# A helical minibinder against an Escherichia prophage protein

The starting design was a 92-residue minibinder that laid two helices against a mostly helical surface of its target, a prophage protein from Escherichia (possibly a single domain of it).

Target sequence: MSERNYEAIGRCVILRKRIEENLCALRKIKSEIVSADSPFLSGEELNGAYSLVLSIETNVNRCRELLDSTIKLVDEHNQYAVAAGLGAICIRPEGEAF

Starting binder sequence: SSGLSYEEVAREAYEIIKELLKKQKKVVEKLVKKAKKGDKKVKKILEKNIKILEKVIDVQEKKLKFAGIAKKDIKKLRKRIKELRKIVEEAQ

Predicted complex (target, then binder):
């Protein structure tokens, strides 16, 4: 029975868990967007317009941050994956054609 | 088995952007109907909003394509932004 590199395996497990947390965070954001009732404009219409702009900017920046974080975690996972004897997480589909 | 991929994460981000654009269209339509014609404050805010959405699509397009999100799906997001721009312009 061959010895496994348990440190590399452990690092891959942790990194996969962090990537899964990012995926869960995105799913939570999506669920909140889908299920939220749009607040009706009560009071000033401009207040509602500002809230909308802030919400879009905030959610879009959250998505970008989570994608950037995920790319870094995938890269780090794949550095350990060889030593762990595990498959790499796909970053770029091989054979992508336009 | 894992089942984990960057494409799966990018698909969720794509769906979030799509849902935001759907919500945005509904709010824009209501706001345009309630606003006085030629309301510069409402128009300015909606134009800023559209520019932010365009920037977001521009920045994220490479990451989405990198993950295998189809070019036609990214074009659908841009089409939704064009619809928003038309609604704002026609309200003049």
């Amino acid at each position: 029975m061959s010895e496994r590199n348990y440190e590399a395996i452990g690092r891959c497990v942790i990194l996969r868990k962090r990537i899964e947390e990012n995926l869960c965070a995105l799913r939570k954001i999506k669920s909140e967007i889908v299920s939220a009732d749009s607040p009706f404009l009560s009071g000033e219409e401009l207040n509602g317009a500002y809230s909308l702009v802030l919400s879009i900017e905030t959610n879009v920046n959250r998505c970008r941050e989570l994608l950037d974080s995920t790319i870094k975690l995938v890269d780090e996972h794949n550095q350990y994956a060889v030593a762990a004897g595990l498959g790499a997480i796909c970053i770029r589909p091989e054979g992508e054609a336009f | 088995s894992s089942g984990l991929s960057y494409e799966e994460v990018a698909r969720e981000a794509y769906e979030i952007i799509k849902e935001l654009l759907k919500k945005q269209k509904k709010v824009v339509e209501k706001l345009v109907k309630k606003a006085k014609k030629g309301d510069k404050k409402v128009k300015k805010i909606l134009e800023k909003n559209i520019k932010i959405l365009e920037k977001v699509i521009d920045v994220q397009e490479k990451k989405l394509k990198f993950a295998g999100i189809a070019k036609k799906d990214i074009k659908k997001l841009r089409k939704r932004i064009k619809e928003l721009r038309k609604i704002v312009e026609e309200a003049q």

Binder helix 1 made most of the contacts, setting Val9, Ala13, Ile16 and Leu20 against a largely nonpolar stretch of the target, with salt bridges from Glu8 and Glu12 alongside. Helix 2 ran from target Leu46 to target Ile91. All structures here were computed, and every statement about binding is a prediction from a modeled interface, not a measurement. Each mutant was built on, and compared with, the best binder so far, called the working design.

## Helix 1 and its flanking contacts

E12K+I45W had much lower predicted affinity. In helix 1, Glu12 had formed salt bridges with target Arg27 and Lys30; lysine lost them and put a like charge near Lys30, a plausible penalty. Trp45 kept isoleucine's partners, but the pose shifted and helix 2 lost its packing on target Val53, Ile56 and Val60.

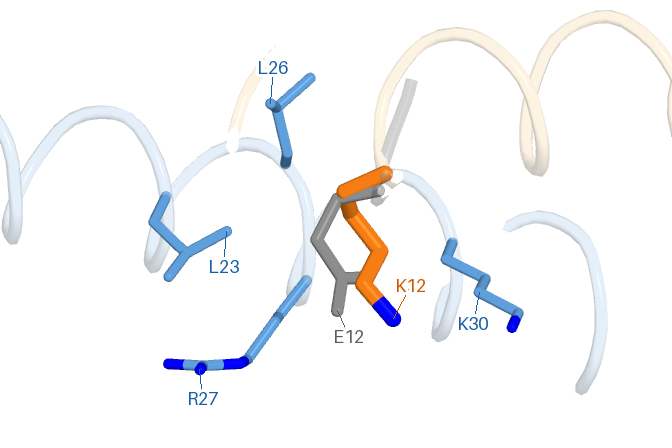
E12K near target Leu23, Leu26, Arg27 and Lys30, with the old side chain gray, the new one orange and target residues blue. Dashes in these pictures mark polar contacts in a single prediction; the text follows the consensus of the predictions, so the two can differ.

Predicted affinity was lower for S2I+E12Q+A13S. Gln12, similar in shape to glutamate but neutral, made no salt bridges, and polar Ser13 only grazed target Leu67, against which alanine had packed. Either loss could have contributed. Position 2, in the N-terminal loop, had no stable contact before or after.

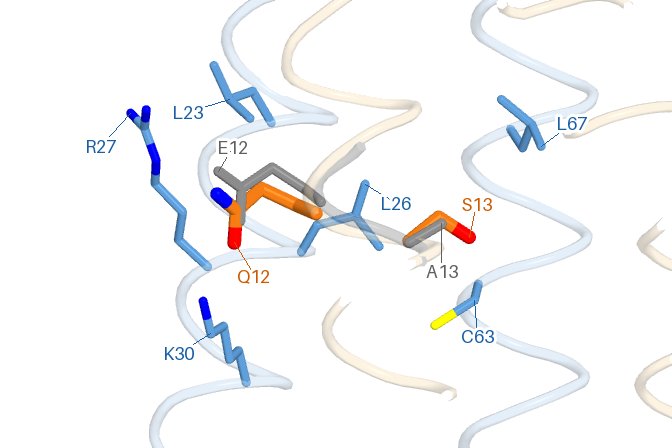
E12Q and A13S with target Leu23, Leu26, Arg27, Lys30, Cys63 and Leu67.

L31A+L53M also lowered predicted affinity. Shortening Leu31 in helix 1 removed marginal contacts with target Glu45 and Ala49, while Met53 in helix 2 still packed on target Ile56. Binder Lys23 lost target Val34, but these small differences offered no clear explanation.

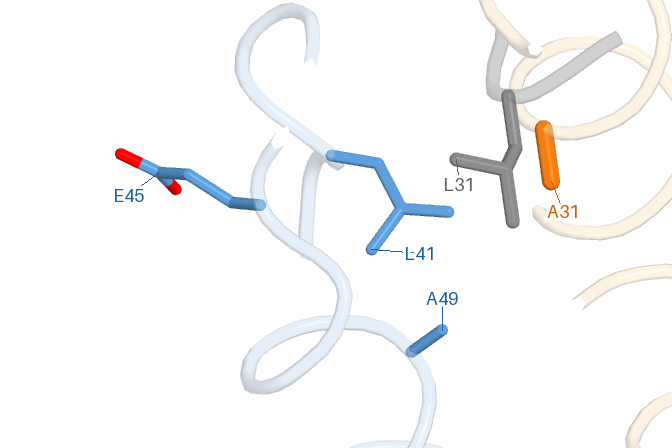
L31A beside target Leu41, Glu45 and Ala49.

With L4M+I45M+F66Y, predicted affinity fell. Met4 in the N-terminal loop traded target Arg16 for Leu23. In helix 2, Met45 lost target Ala49, and Tyr66 merely brushed target Ile71, whereas phenylalanine had packed on target Ile91. Poorer packing along this helix may have contributed.

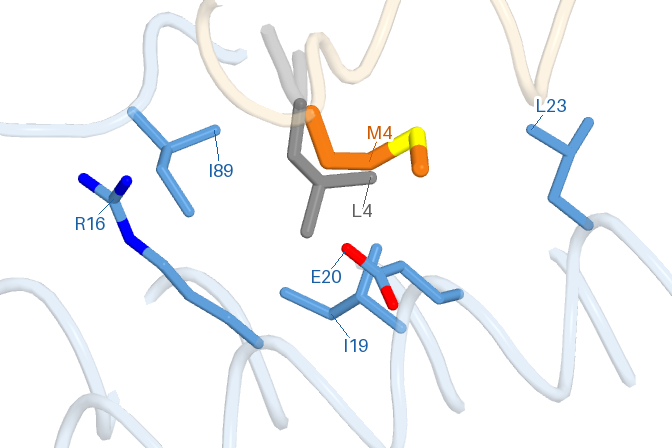
L4M among target Arg16, Ile19, Glu20, Leu23 and Ile89.

A10E+A13Q+E19Y, all in helix 1, gave a large drop in predicted affinity. Glu10 lost alanine's light touch on target Leu67, Gln13 packed on target Cys63 instead of Leu67, and Tyr19 added target Ile33 to its Val34 contact. The pose shifted and binder Glu8 lost its salt bridge, perhaps because larger polar residues fitted poorly in the alanine sites.

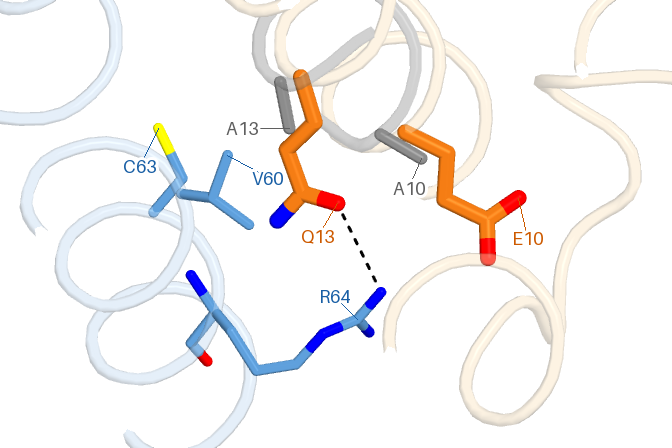
A13Q and A10E near target Val60, Cys63 and Arg64, with the old binder laid onto the new pose.

Predicted affinity was far lower for E12Y+Q24L. Tyr12 packed against target Arg27 and Lys30 but could not pair with their charges. Further along helix 1, Leu24 contacted target Leu52 and Val53 in place of Ile56, and the pose moved. The new packing apparently did not compensate for the lost contacts.

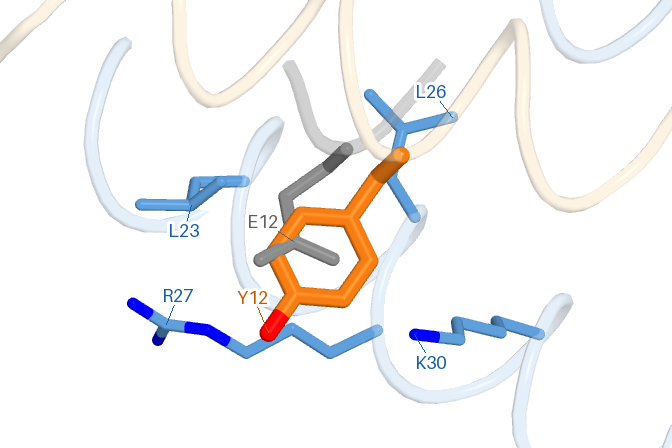
E12Y facing target Leu23, Leu26, Arg27 and Lys30.

## Helix 2 and the central nonpolar surface

V42A+K62I, both in helix 2, raised predicted affinity. Neither original residue had a stable target contact; afterward, Ala42 lightly touched target Leu46 and Ile62 still had none. Any benefit was probably indirect: binder Leu20 gained target Ile56, binder Lys34 gained target Leu46, and binder Lys41 hydrogen-bonded to target Asn47, although some other packing was lost. This mutant became the working design.

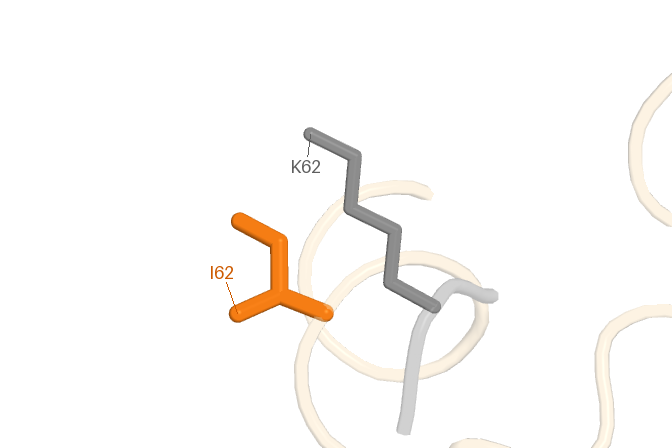
K62I, with no target residue near enough to be drawn.

L20I+E61H had lower predicted affinity. Leu20 in helix 1 had packed on target Ile33, Ile56 and Asn59, and isoleucine, branched closer to the backbone, lost Asn59. Position 61 in helix 2 stayed off the interface, making the fit at position 20 the likelier cause.

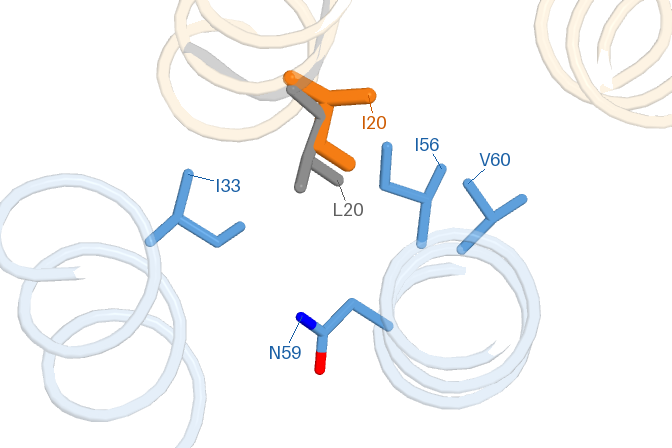
L20I among target Ile33, Ile56, Asn59 and Val60.

Y6L+E12H+L20V, all in helix 1, reduced predicted affinity. Leu6 contacted target Ile89 and Ile91 instead of tyrosine's partners Leu67, Thr70 and Ile71. His12 retained only packing on target Arg27, without salt bridges, and Val20 exchanged target Asn59 for Val60. The effects could not be separated.

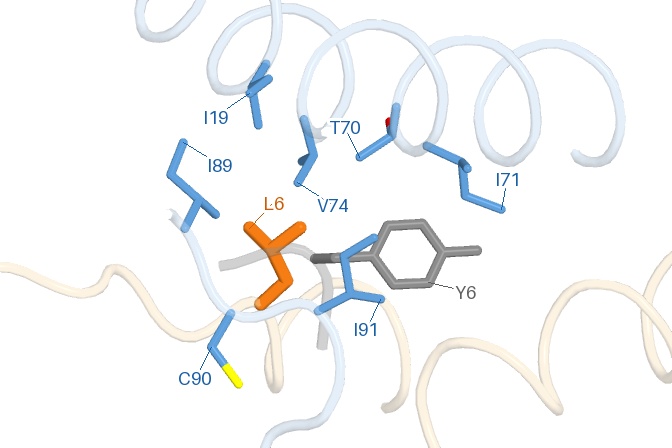
Y6L with target residues including Thr70, Ile71, Ile89 and Ile91.

For E12F+Q24I+I45F, predicted affinity was much lower. Phe12 packed on target Leu23, Leu26, Arg27 and Lys30, while Ile24 added target Leu52 and Phe45 added target Ala49. However, the Glu12 salt bridges and the hydrogen bond from binder Lys41 disappeared, suggesting that extra nonpolar contact was a poor substitute.

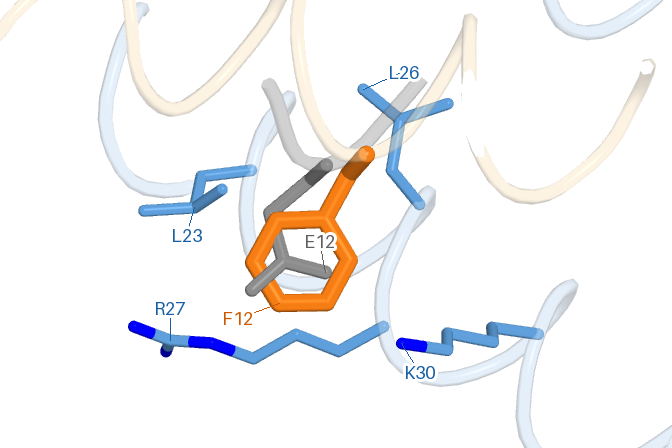
E12F against target Leu23, Leu26, Arg27 and Lys30.

Predicted affinity was higher for Q24E+I52V+F66Y. Glu24 kept glutamine's packing on target Ile56. In helix 2, the smaller Val52 moved from target Val53 to Ile56 while retaining Glu57, and Tyr66 packed on target Ile91, where phenylalanine had been contacting Arg92. Binder Ala13 also gained target Cys63, and binder Lys55 gained target Glu57. The helices may have seated better, but no single mutation could be credited, and F66Y had earlier accompanied a decline. All three were carried into the working design.

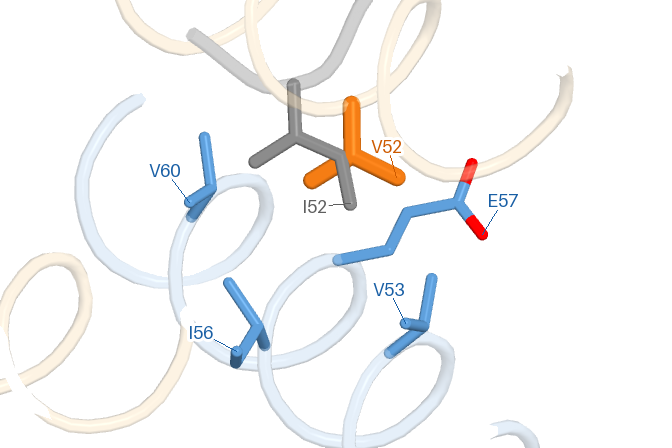
I52V beside target Val53, Ile56, Glu57 and Val60.

## Interface rim and core

E8D+E15Y, in helix 1, left predicted affinity about the same. The shorter Asp8 lost the salt bridge to target Arg27 and only skimmed target Leu23, while Tyr15, like glutamate, scarcely met target Lys30. The Glu8 bridge therefore appeared dispensable. The working design was retained.

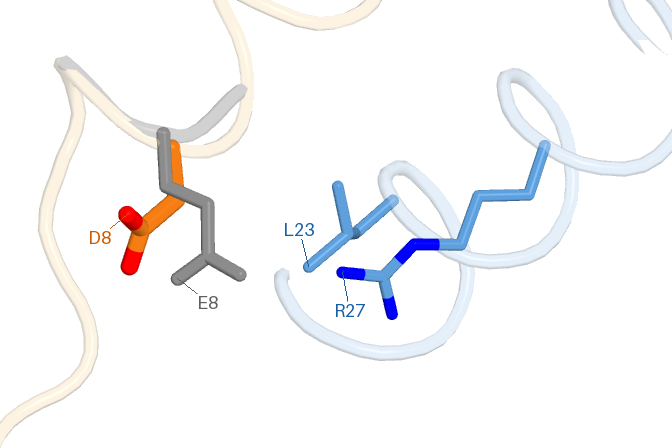
E8D near target Leu23 and Arg27.

L20K+D39W+K48D gave much lower predicted affinity, and no reliable pose emerged from which to read new contacts. Lys20 introduced a charge where leucine had packed on target Ile33 and Ile56, and Asp48 in helix 2 reversed a charge that had paired with target Glu57. Both were plausible liabilities. Trp39 replaced a loop residue that had only grazed target Leu46.

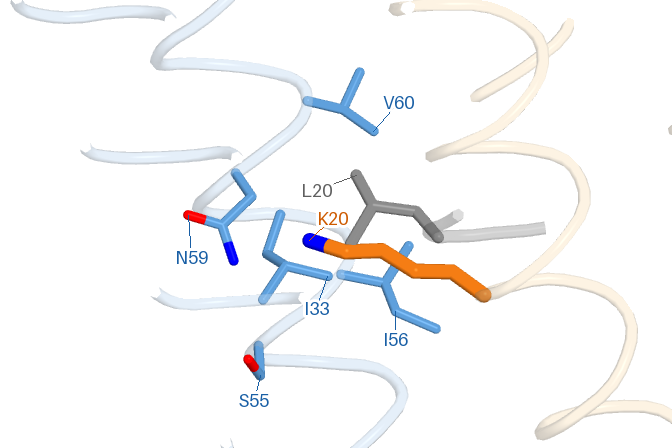
L20K near target Ile33, Ser55, Ile56, Asn59 and Val60, with the mutant laid onto the earlier design's pose.

Predicted affinity was essentially unchanged by I16V+I62V, which was not adopted. Val16 in helix 1 lost target Ile29 but kept Leu26, Lys30 and Cys63, apparently enough packing for this site. Val62 gave up only faint contacts with target Arg64, Asp68 and Ile71.

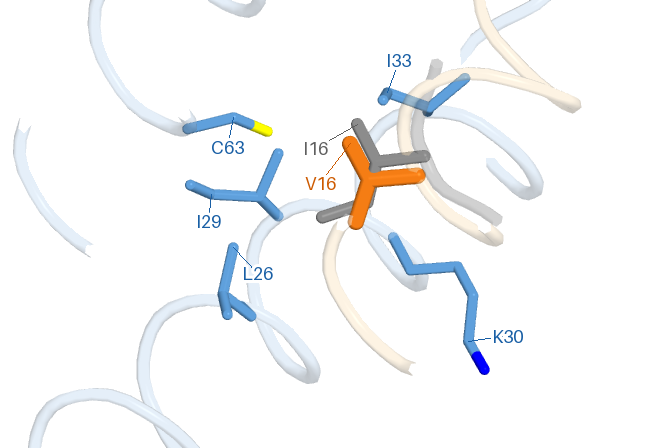
I16V among target Leu26, Ile29, Lys30, Ile33 and Cys63.

A42N+D58G, in helix 2, lowered predicted affinity. Asn42 packed more fully on target Leu46 than alanine had, and Gly58 lost a marginal contact with target Arg64. The pose shifted, and binder Tyr6 lost a backbone hydrogen bond with target Cys90. Added bulk at position 42 or a helix loosened by glycine could have been responsible.

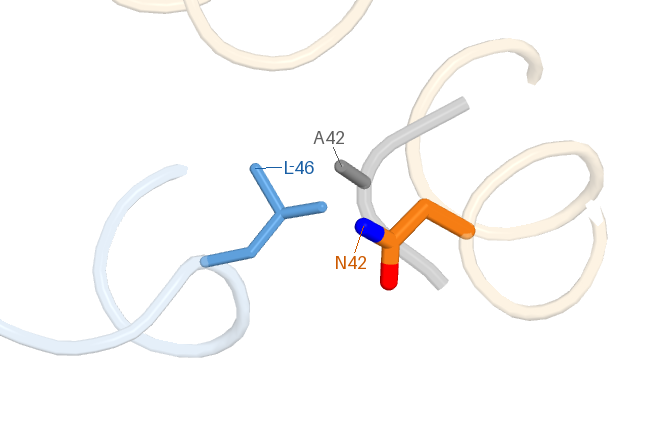
A42N beside target Leu46, with the old binder laid onto the new pose.

L4M+L31K had lower predicted affinity. Met4 kept target Ile19 and Glu20 and added Leu23. Lys31 left leucine's partner, target Ala49, for Leu46, while binder Lys34 lost that residue and binder Lys41 lost its hydrogen bond. Disruption around position 31 was a plausible cause, although neither mutation was tested alone.

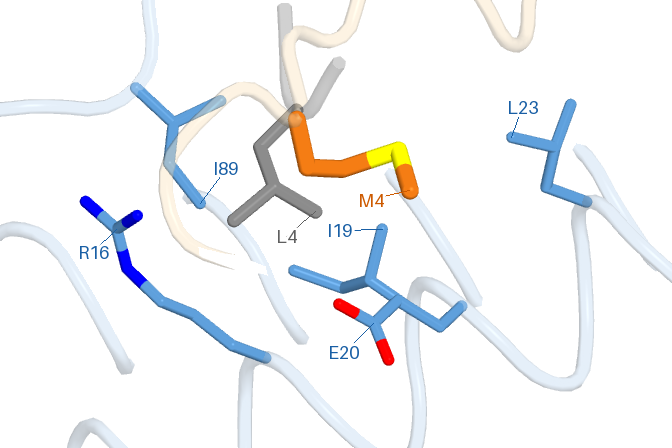
L4M with target Arg16, Ile19, Glu20, Leu23 and Ile89.

## The whole interface

The best design carried Q24E+V42A+I52V+K62I+F66Y. Its predicted affinity was much higher than that of the starting design, and its interface was modeled with confidence.

Final binder sequence: SSGLSYEEVAREAYEIIKELLKKEKKVVEKLVKKAKKGDKKAKKILEKNIKVLEKVIDVQEIKLKYAGIAKKDIKKLRKRIKELRKIVEEAQ

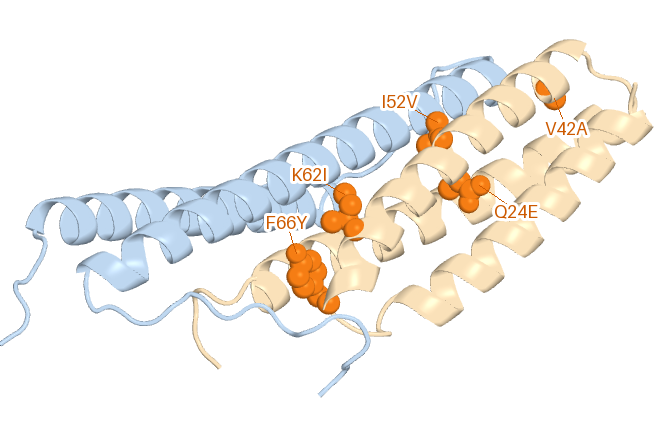
The final complex, with the target pale blue, the binder pale orange and side chains that differ from the start as orange spheres.

The predictions favored a glutamate at binder position 12, paired with target Arg27 and Lys30. Every mutant with a positive, neutral or aromatic replacement there fared worse, although each carried other mutations. Along the rest of helix 1, they favored Tyr6 against target Leu67, Thr70 and Ile71, a small nonpolar residue at 13, isoleucine or valine at 16, and leucines at 20 and 31. Positions 8 and 15 appeared tolerant.

On helix 2, the favored design had a small residue at 42, Ile45 against target Leu46 and Tyr50, Val52 and Val56 on target Ile56 and Val60, and an aromatic at 66 against target Ile91. Binder Lys41 hydrogen-bonded to target Asn47, and binder Lys48 and Lys55 paired with target Glu57.

Because mutations came in groups, the features to avoid were also inferences: losing the acid at 12, polar or charged residues at 13, 20 or 31, large aromatics at 45, and glycine within helix 2. Overall, the predictions favored close-fitting aliphatic side chains bordered by complementary charges over added hydrophobic bulk.